Scientist: A tyrosine, with its broad ring and hydroxyl tip, is the most distinctive residue at this site on RecX, a regulatory protein from Bacteroidota. The target sequence is: MQKKKKYISKDDALLKLQAYCAYQDRCHSEVRSKLLDLGIYGDDLEEIIVALIEDNFLNEERFAKSYARGKFRMKQWGRLKIRRELKFRKISDYCIRKAMEEIEEDDYRKTLKEVILKKKNLTKEPNAYKMRVKLIRYVSGRGYEMEVIKDVINELVF

Our starting design, a helical minibinder of 64 residues, is: MDKRKLSPEELLELMIEEMARRLRRGEDFDLSFEEFLEEAGGDEEAIREAYEFFRRVVEAYRRR

This is the structural model for those sequences.
């Protein structure tokens, strides 16, 4: 449930935003939305954002890396899904590229293999061709690249 | 009057509000973990987690 809004000074808003960013890495759009919720806008909003960047509370590359690492590790998302979500959050192409570096290729392929095998064990499909199609569709929907899917699935015995 | 257990994030918000209040009054804003523990009571682990983030805000303020 959202906290009841009150008038807040620019100085108090800075402290609140520093805490907001310290608790969890935030992207620019999250910070902007939080400031608007507090009734801070215009030049005051932009000045607070600059201060957060200057004091390293707000860092686009750090957010992108944390996001990619977290979604891959906790949700087993593929890189295409992570990239799309970062683009939606207006993360620069440079920072997205740096974020993808947080996912080691060997770890990525290992996780994809685990996801495929788990889905296969939960899927009742006696036809080998239809099973392969279902597995490809499933992991493609989780954002894994088709070329990587084909490499990994061809290593598996069906 | 039943008070639910506050999350580390909610506790941090209260710590920041107290810091802001003391700054406006020219008082010592750099409260210790023990001071928050005595005032808030409750879950020491959650207070400690929130306090770690509070320290970052205090340190940033002192650098200004």
């Amino acid at each position: 449930m959202q906290k009841k809004k009150k008038y807040i000074s620019k100085d108090d808003a800075l402290l609140k935003l520093q805490a907001y960013c310290a608790y969890q890495d935030r992207c620019h759009s999250e910070v902007r939305s939080k400031l608007l919720d507090l009734g801070i806008y215009g030049d005051d909003l932009e000045e607070i954002i600059v201060a957060l960047i200057e004091d390293n509370f707000l860092n686009e590359e750090r957010f992108a890396k944390s996001y990619a690492r977290g979604k891959f590790r906790m949700k087993q998302w593929g890189r295409l899904k992570i990239r799309r979500e970062l683009k939606f959050r207006k993360i620069s192409d440079y920072c997205i590229r740096k974020a993808m570096e947080e996912i080691e290729e060997d770890d990525y392929r290992k996780t994809l293999k685990e996801v495929i095998l788990k889905k296969k064990n939960l899927t009742k499909e006696p036809n080998a061709y239809k099973m392969r199609v279902k597995l490809i569709r499933y992991v493609s929907g989780r954002g894994y690249e088709m070329e990587v899917i084909k490499d990994v699935i061809n290593e598996l015995v069906f | 009057m039943d008070k639910r257990k506050l999350s580390p994030e909610e506790l941090l918000e209260l710590m920041i509000e107290e810091m802001a209040r003391r700054l406006r009054r020219g008082e010592d804003f750099d409260l210790s973990f023990e001071e928050f523990l005595e005032e808030a009571g409750g879950d020491e682990e959650a207070i400690r987690e929130a306090y770690e983030f509070f320290r970052r805000v205090v340190e940033a303020y002192r650098r200004r």

That tyrosine is the target's Y23. How does the binder meet it, and what do the answers rest on?

Colleague: Nothing here is measured in a lab: the structures and outcomes are all computed. The binder's first and third helices lie against the target helix running from D12 to Y23, with further contacts to the target's loop residues R26 and F57. Each mutant is compared with the template, meaning the best design so far.

Scientist: How does the E49H mutant stack up against the template on binding?

Colleague: Far behind it, in the prediction. E49, on the binder's third helix, only grazes the target's Y23, yet with histidine there the binder has no reliable placement. Losing a negative charge or adding a ring may matter, but so faint a contact doesn't explain the drop.

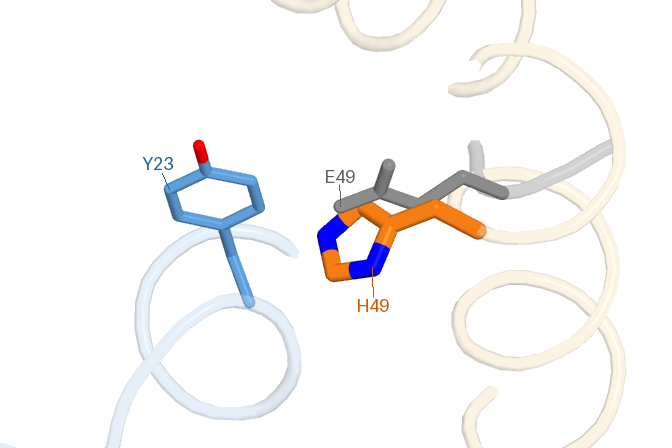
E49H beside the target's Y23, with the old side chain in gray, the new one in orange and target residues in blue. Each close-up shows one of several predicted models, with close polar atoms joined by dashes; some don't hold up in repeat predictions, and the text doesn't count them.

Scientist: What is the expected affinity change for E9T?

Colleague: A large decrease. E9, on the binder's first helix, rests against the target's Y23 and forms a salt bridge with its R26. The mutant's binding position is uncertain. Threonine is short and neutral, so it presumably cannot replace that charge pairing.

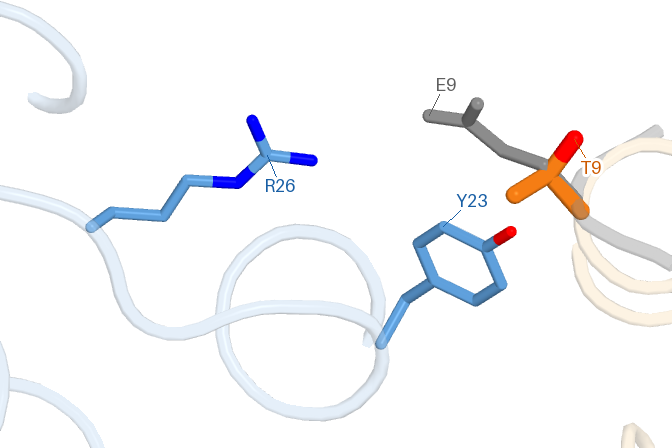
E9T with the target's Y23 and R26.

Scientist: Does E9R push affinity up or down?

Colleague: Down sharply, as modelled. Arginine still lies against the target's Y23, but it puts a positive charge beside R26 where there was a salt bridge. The binder's R56 also loses contact with the target's A22. Repulsion probably adds to the cost of removing the acid.

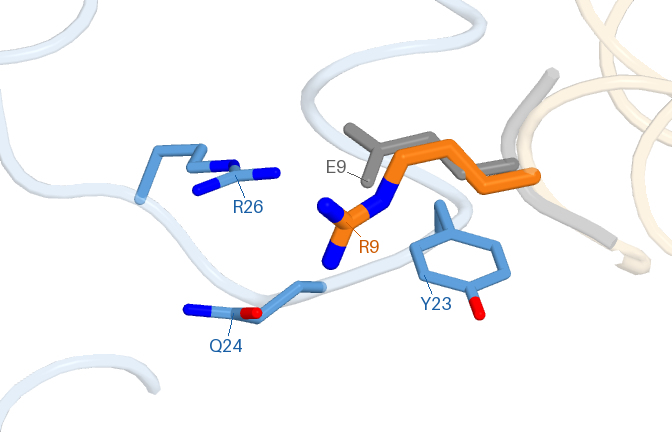
E9R with the target's Y23, Q24 and R26.

Scientist: Where does R64W stand against the template?

Colleague: Its predicted binding is far behind. R64, the binder's last residue, lies just beyond the third helix and leans on the target's L14. Tryptophan might seem a natural partner for leucine, but no dependable complex emerges. The rigid double ring may be hard to accommodate here.

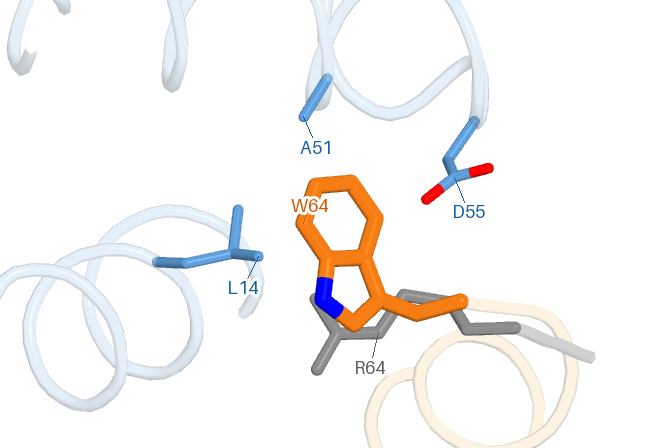
R64W, laid onto the earlier design's pose, with the target's L14, A51 and D55.

Scientist: And the expected change for R64L?

Colleague: A large decrease. Leucine takes the place of the arginine touching the target's L14, and the binder's placement again becomes uncertain. Offering a hydrophobic partner to a hydrophobic residue is apparently not enough.

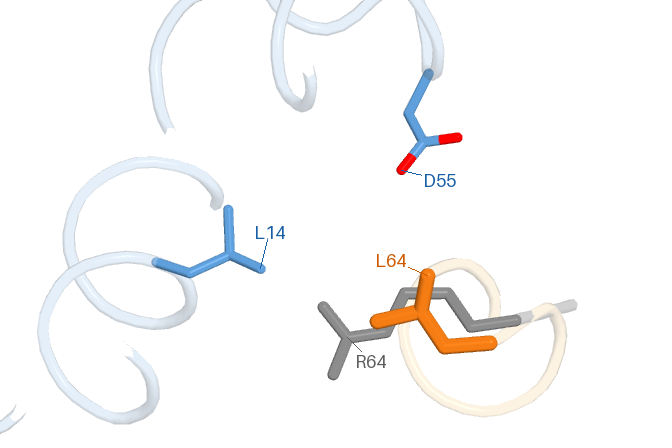
R64L with the target's L14 and D55.

Scientist: I'd welcome your opinion on which way E9W moves affinity.

Colleague: The prediction is far down. Glutamate engages the target's Y23 and R26, whereas the tryptophan mutant finds no convincing position. An aromatic ring can in principle stack with tyrosine or arginine, but here it seems no substitute for a negative charge.

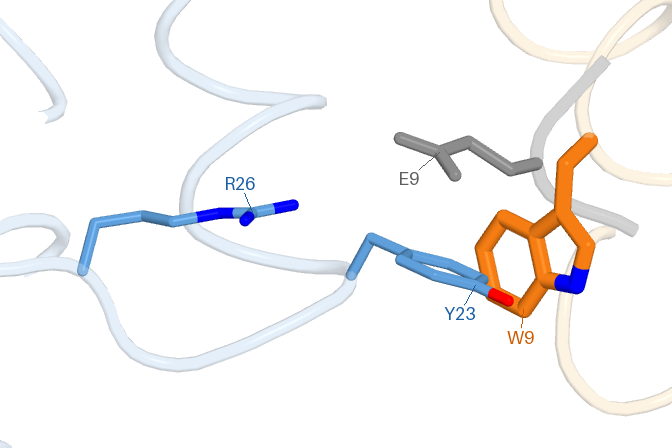
E9W, laid onto the earlier design's pose, with the target's Y23 and R26.

Scientist: How does R24Y compare with the template?

Colleague: Far behind on computed binding. R24, on the binder's first helix, makes a salt bridge with the target's D12, and tyrosine holds no lasting contact with the target. That suggests a charge pair matters at this end of the helix too.

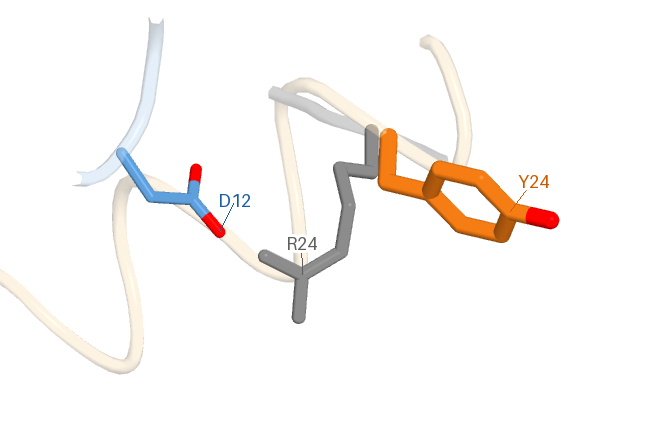
R24Y with the target's D12.

Scientist: What affinity change is expected for R64V?

Colleague: None to speak of, so the template stays. Arginine's contact with the target's L14 goes, and valine makes no persistent contact of its own. The terminal arginine therefore looks dispensable. Its loss alone cannot explain the tryptophan and leucine results, which may owe more to their larger hydrophobic side chains.

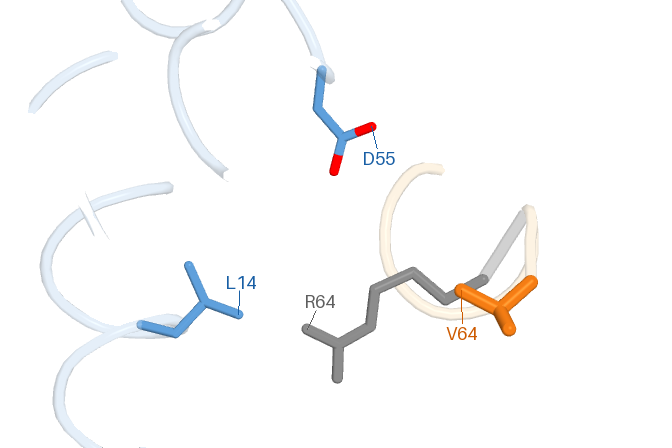
R64V with the target's L14 and D55.

Scientist: Does A60H send affinity up or down?

Colleague: Steeply down, by the prediction. A60, on the binder's third helix, sits against the target's F57. With histidine, the complex cannot be placed with confidence. A spot where a lone methyl group already reaches the target probably has little room for a polar ring.

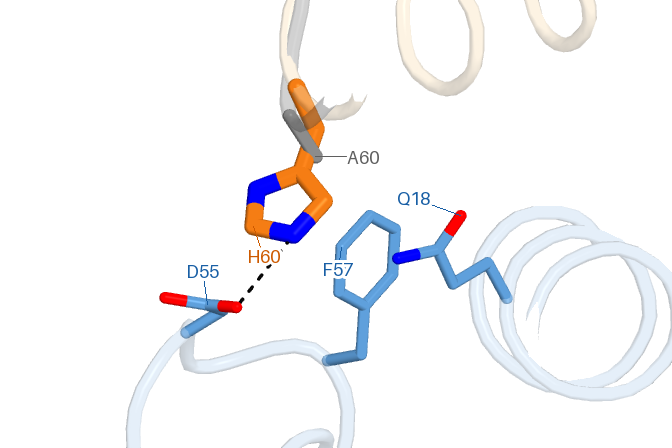
A60H with the target's Q18, D55 and F57.

Scientist: How does K3Y stack up?

Colleague: Ahead in predicted binding, so it becomes the template. Position 3 is in the loop at the start of the binder, and neither lysine nor tyrosine keeps a steady hold on the target. The contacts don't account for the gain.

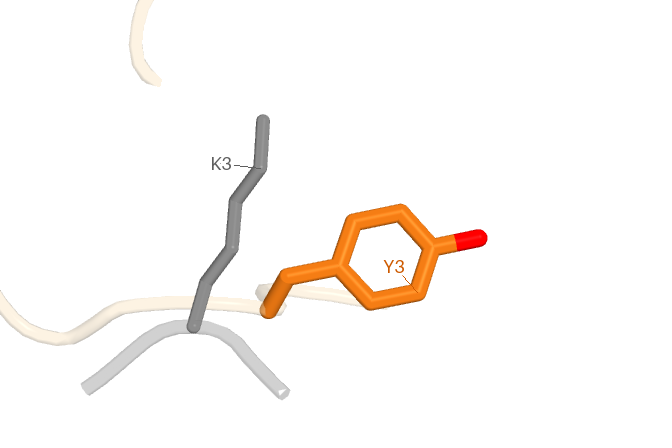
K3Y, with the old binder laid onto the new pose and no target residue close enough to be drawn.

Scientist: With Y3 in place, what is the expected change for I16V?

Colleague: Essentially none, and the template keeps I16. This residue on the binder's first helix nestles against the target's L15, K16 and A19. Valine, one carbon smaller, keeps L15 and K16 but lets go of A19. It seems to preserve enough of the branched hydrophobic surface.

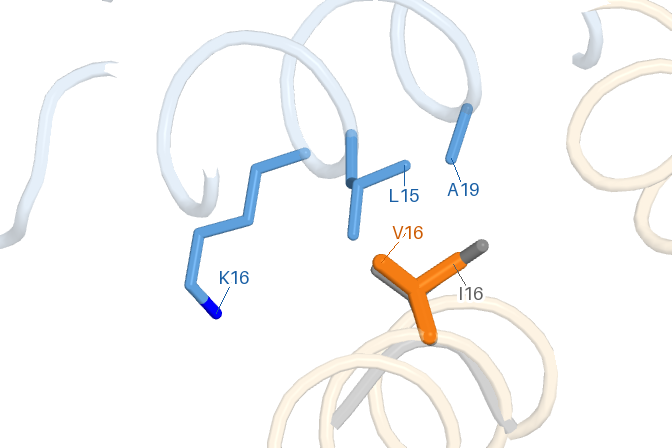
I16V with the target's L15, K16 and A19.

Scientist: What's your view of L12V, up or down?

Colleague: A long way down, as computed. L12, a turn earlier on the same binder helix, covers the target's A19, and with valine the binder has no settled position. Alanine projects very little, so its partner may need leucine's reach. Valine is also less suited to a helix.

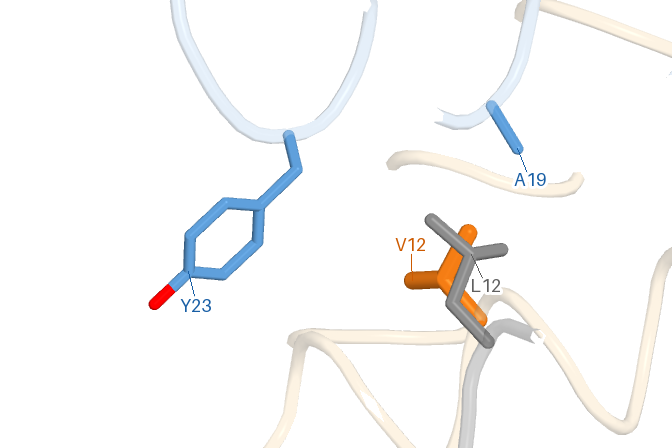
L12V with the target's A19 and Y23.

Scientist: Where does V57A rank against the template?

Colleague: Far behind in modelled binding. The binder's V57, on the third helix, fits against the target's Q18 and A19. The alanine mutant yields no trustworthy complex. Removing two methyl groups probably leaves a gap in the middle of the interface.

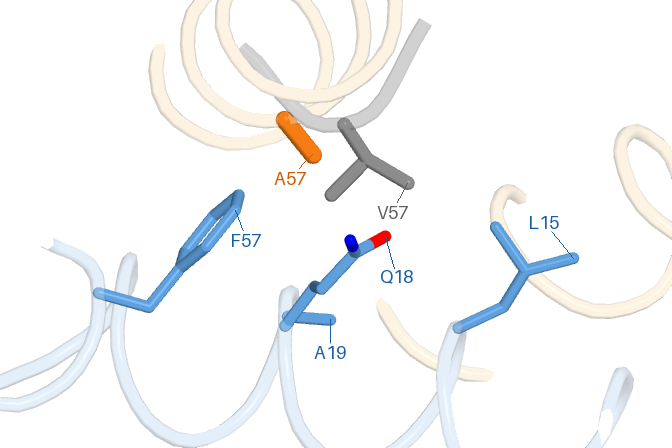
V57A with the target's L15, Q18, A19 and F57.

Scientist: What change should we expect from E9V?

Colleague: A large predicted decrease. Valine keeps glutamate's contact with the target's Y23 but has no salt bridge to R26. Touching the tyrosine thus appears insufficient. Threonine, arginine, tryptophan and valine differ widely in shape, and all lack the negative charge, which makes that the likeliest common cause.

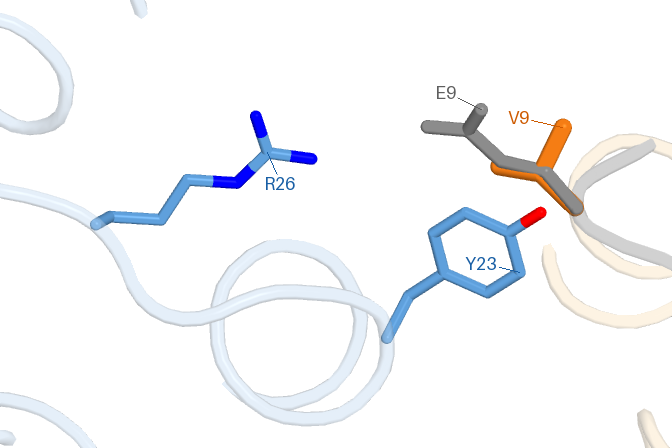
E9V with the target's Y23 and R26.

Scientist: Which way does P8M push affinity?

Colleague: Strongly down, the prediction says. P8, at the start of the binder's first helix, just brushes the target's Y23. With methionine, the binder's position is unresolved. Proline is compact and often suits a helix's first turn, so a longer, flexible side chain may disturb the local geometry.

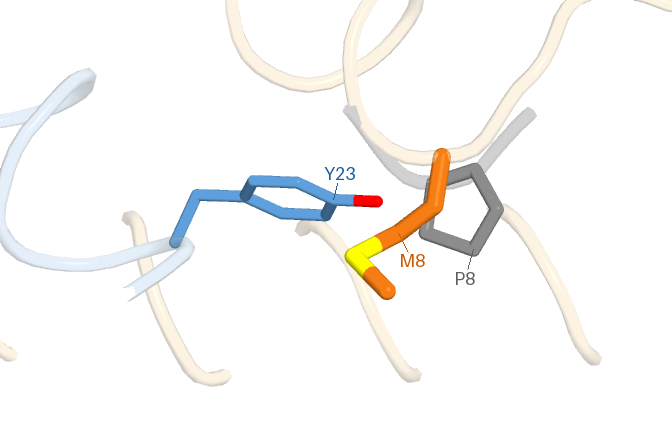
P8M with the target's Y23.

Scientist: And how does P8L compare?

Colleague: Far behind the template in predicted binding. Leucine makes fuller contact with the target's Y23 than proline does, but the binder's E9 loses its salt bridge to the target's R26. The binder's R56 also comes near the target's R62, positive against positive. A bigger residue here seems to shift the fit, so one closer contact comes at the expense of others.

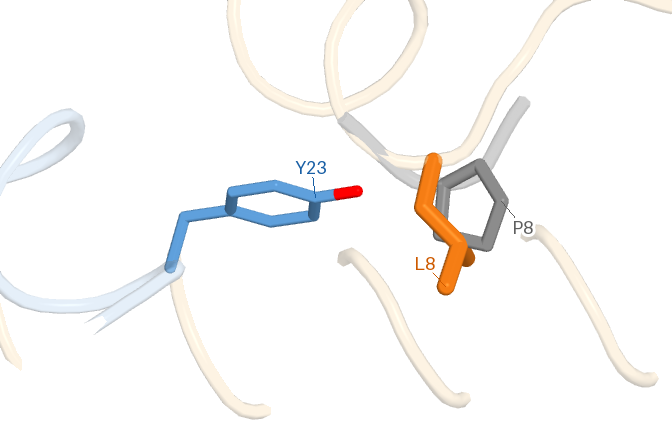
P8L with the target's Y23.

Scientist: What is the expected affinity change for R64I?

Colleague: A large decrease. In the current template, the binder's R64 is modelled in a salt bridge with the target's D55. Isoleucine cannot make that pair, and the mutant has no reliable placement. Still, valine was tolerated in the earlier template without any charge, so I'd sooner suspect the larger hydrophobic side chain, as with leucine and tryptophan.

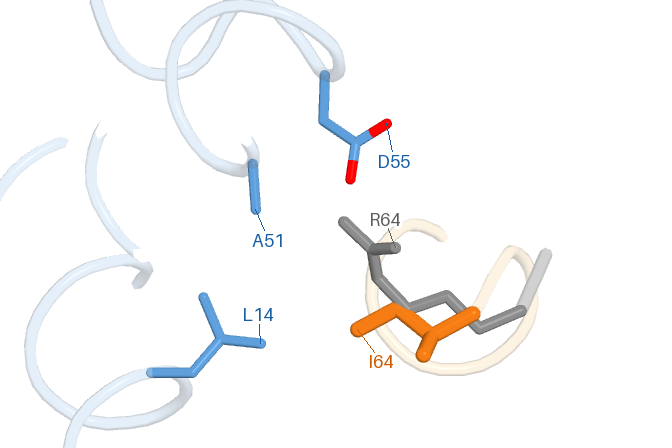
R64I with the target's L14, A51 and D55.

Scientist: I'd welcome your opinion on whether F53P moves affinity up or down.

Colleague: Up, as predicted, and this mutant becomes the template. The binder's F53, on the third helix, lies against the target's A22 and Y23. Proline keeps contact with both, and the binder's P8 and L12 now press against Y23 as well. Removing the large ring may let the first helix close in on the tyrosine. Proline usually strains the interior of a helix, and with no other replacement tried here, I can't separate its smaller size from its effect on the backbone.

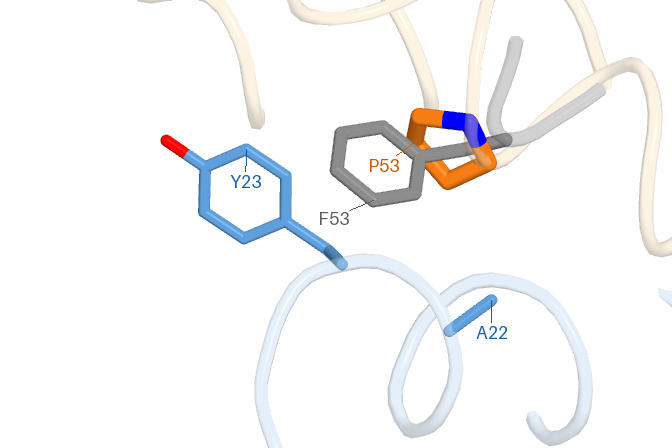
F53P with the target's A22 and Y23.

Scientist: How does R64K stack up against that template?

Colleague: Roughly level in predicted binding, so R64 stays. Here the binder's arginine only skims the target's L14, and lysine lightly touches L14 and D55. Swapping one flexible, positive side chain for another seems to matter little at this loosely engaged end.

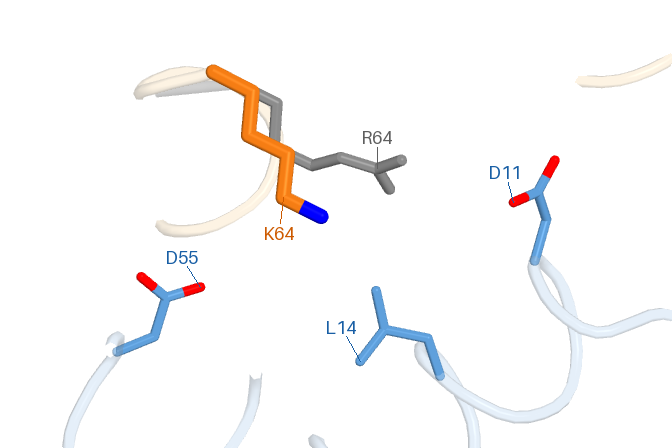
R64K with the target's D11, L14 and D55.

Scientist: Which design comes out best overall?

Colleague: The one carrying K3Y and F53P. Its predicted binding is far better than the starting design's, and its interface is modelled with confidence. The sequence is: MDYRKLSPEELLELMIEEMARRLRRGEDFDLSFEEFLEEAGGDEEAIREAYEPFRRVVEAYRRR

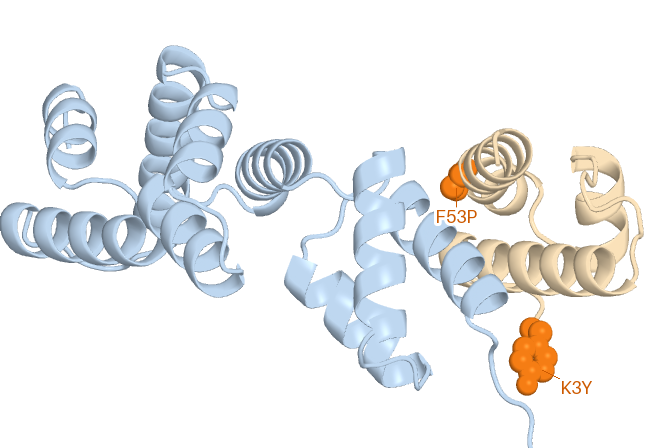
The whole final complex, with the target in pale blue, the binder in pale orange and the side chains that differ from the start as orange spheres.

Scientist: So what does this target want from a binder?

Colleague: The predictions favor close packing along the target helix from L15 to Y23. In the final design, the binder's P8, E9, L12 and P53 surround Y23, and its E49 makes a hydrogen bond to it. Proline is preferred to longer side chains at binder position 8, and to phenylalanine at 53.

Around the target's A19, the predictions favor hydrophobic side chains of the proper size: leucine at binder position 12, valine at 57, and isoleucine or valine at 16. A small residue at 60 suits the target's F57. The binder's M19 also meets the target's L15, and its R56 meets A22 and F57, though neither was varied.

Charge pairs flank this patch. The predictions favor an acid at binder position 9 for the target's R26, and arginine at 24 for its D12. The binder's E17 pairs with the target's K16, but its importance is untested. Away from the interface, tyrosine is favored at binder position 3, for no evident reason.

What the predictions disfavor in the binder is giving up the charge at 9 or 24, shrinking 12 or 57, and putting histidine at 49 or 60. At 64 they accept arginine, lysine or valine, but advise against larger hydrophobic side chains.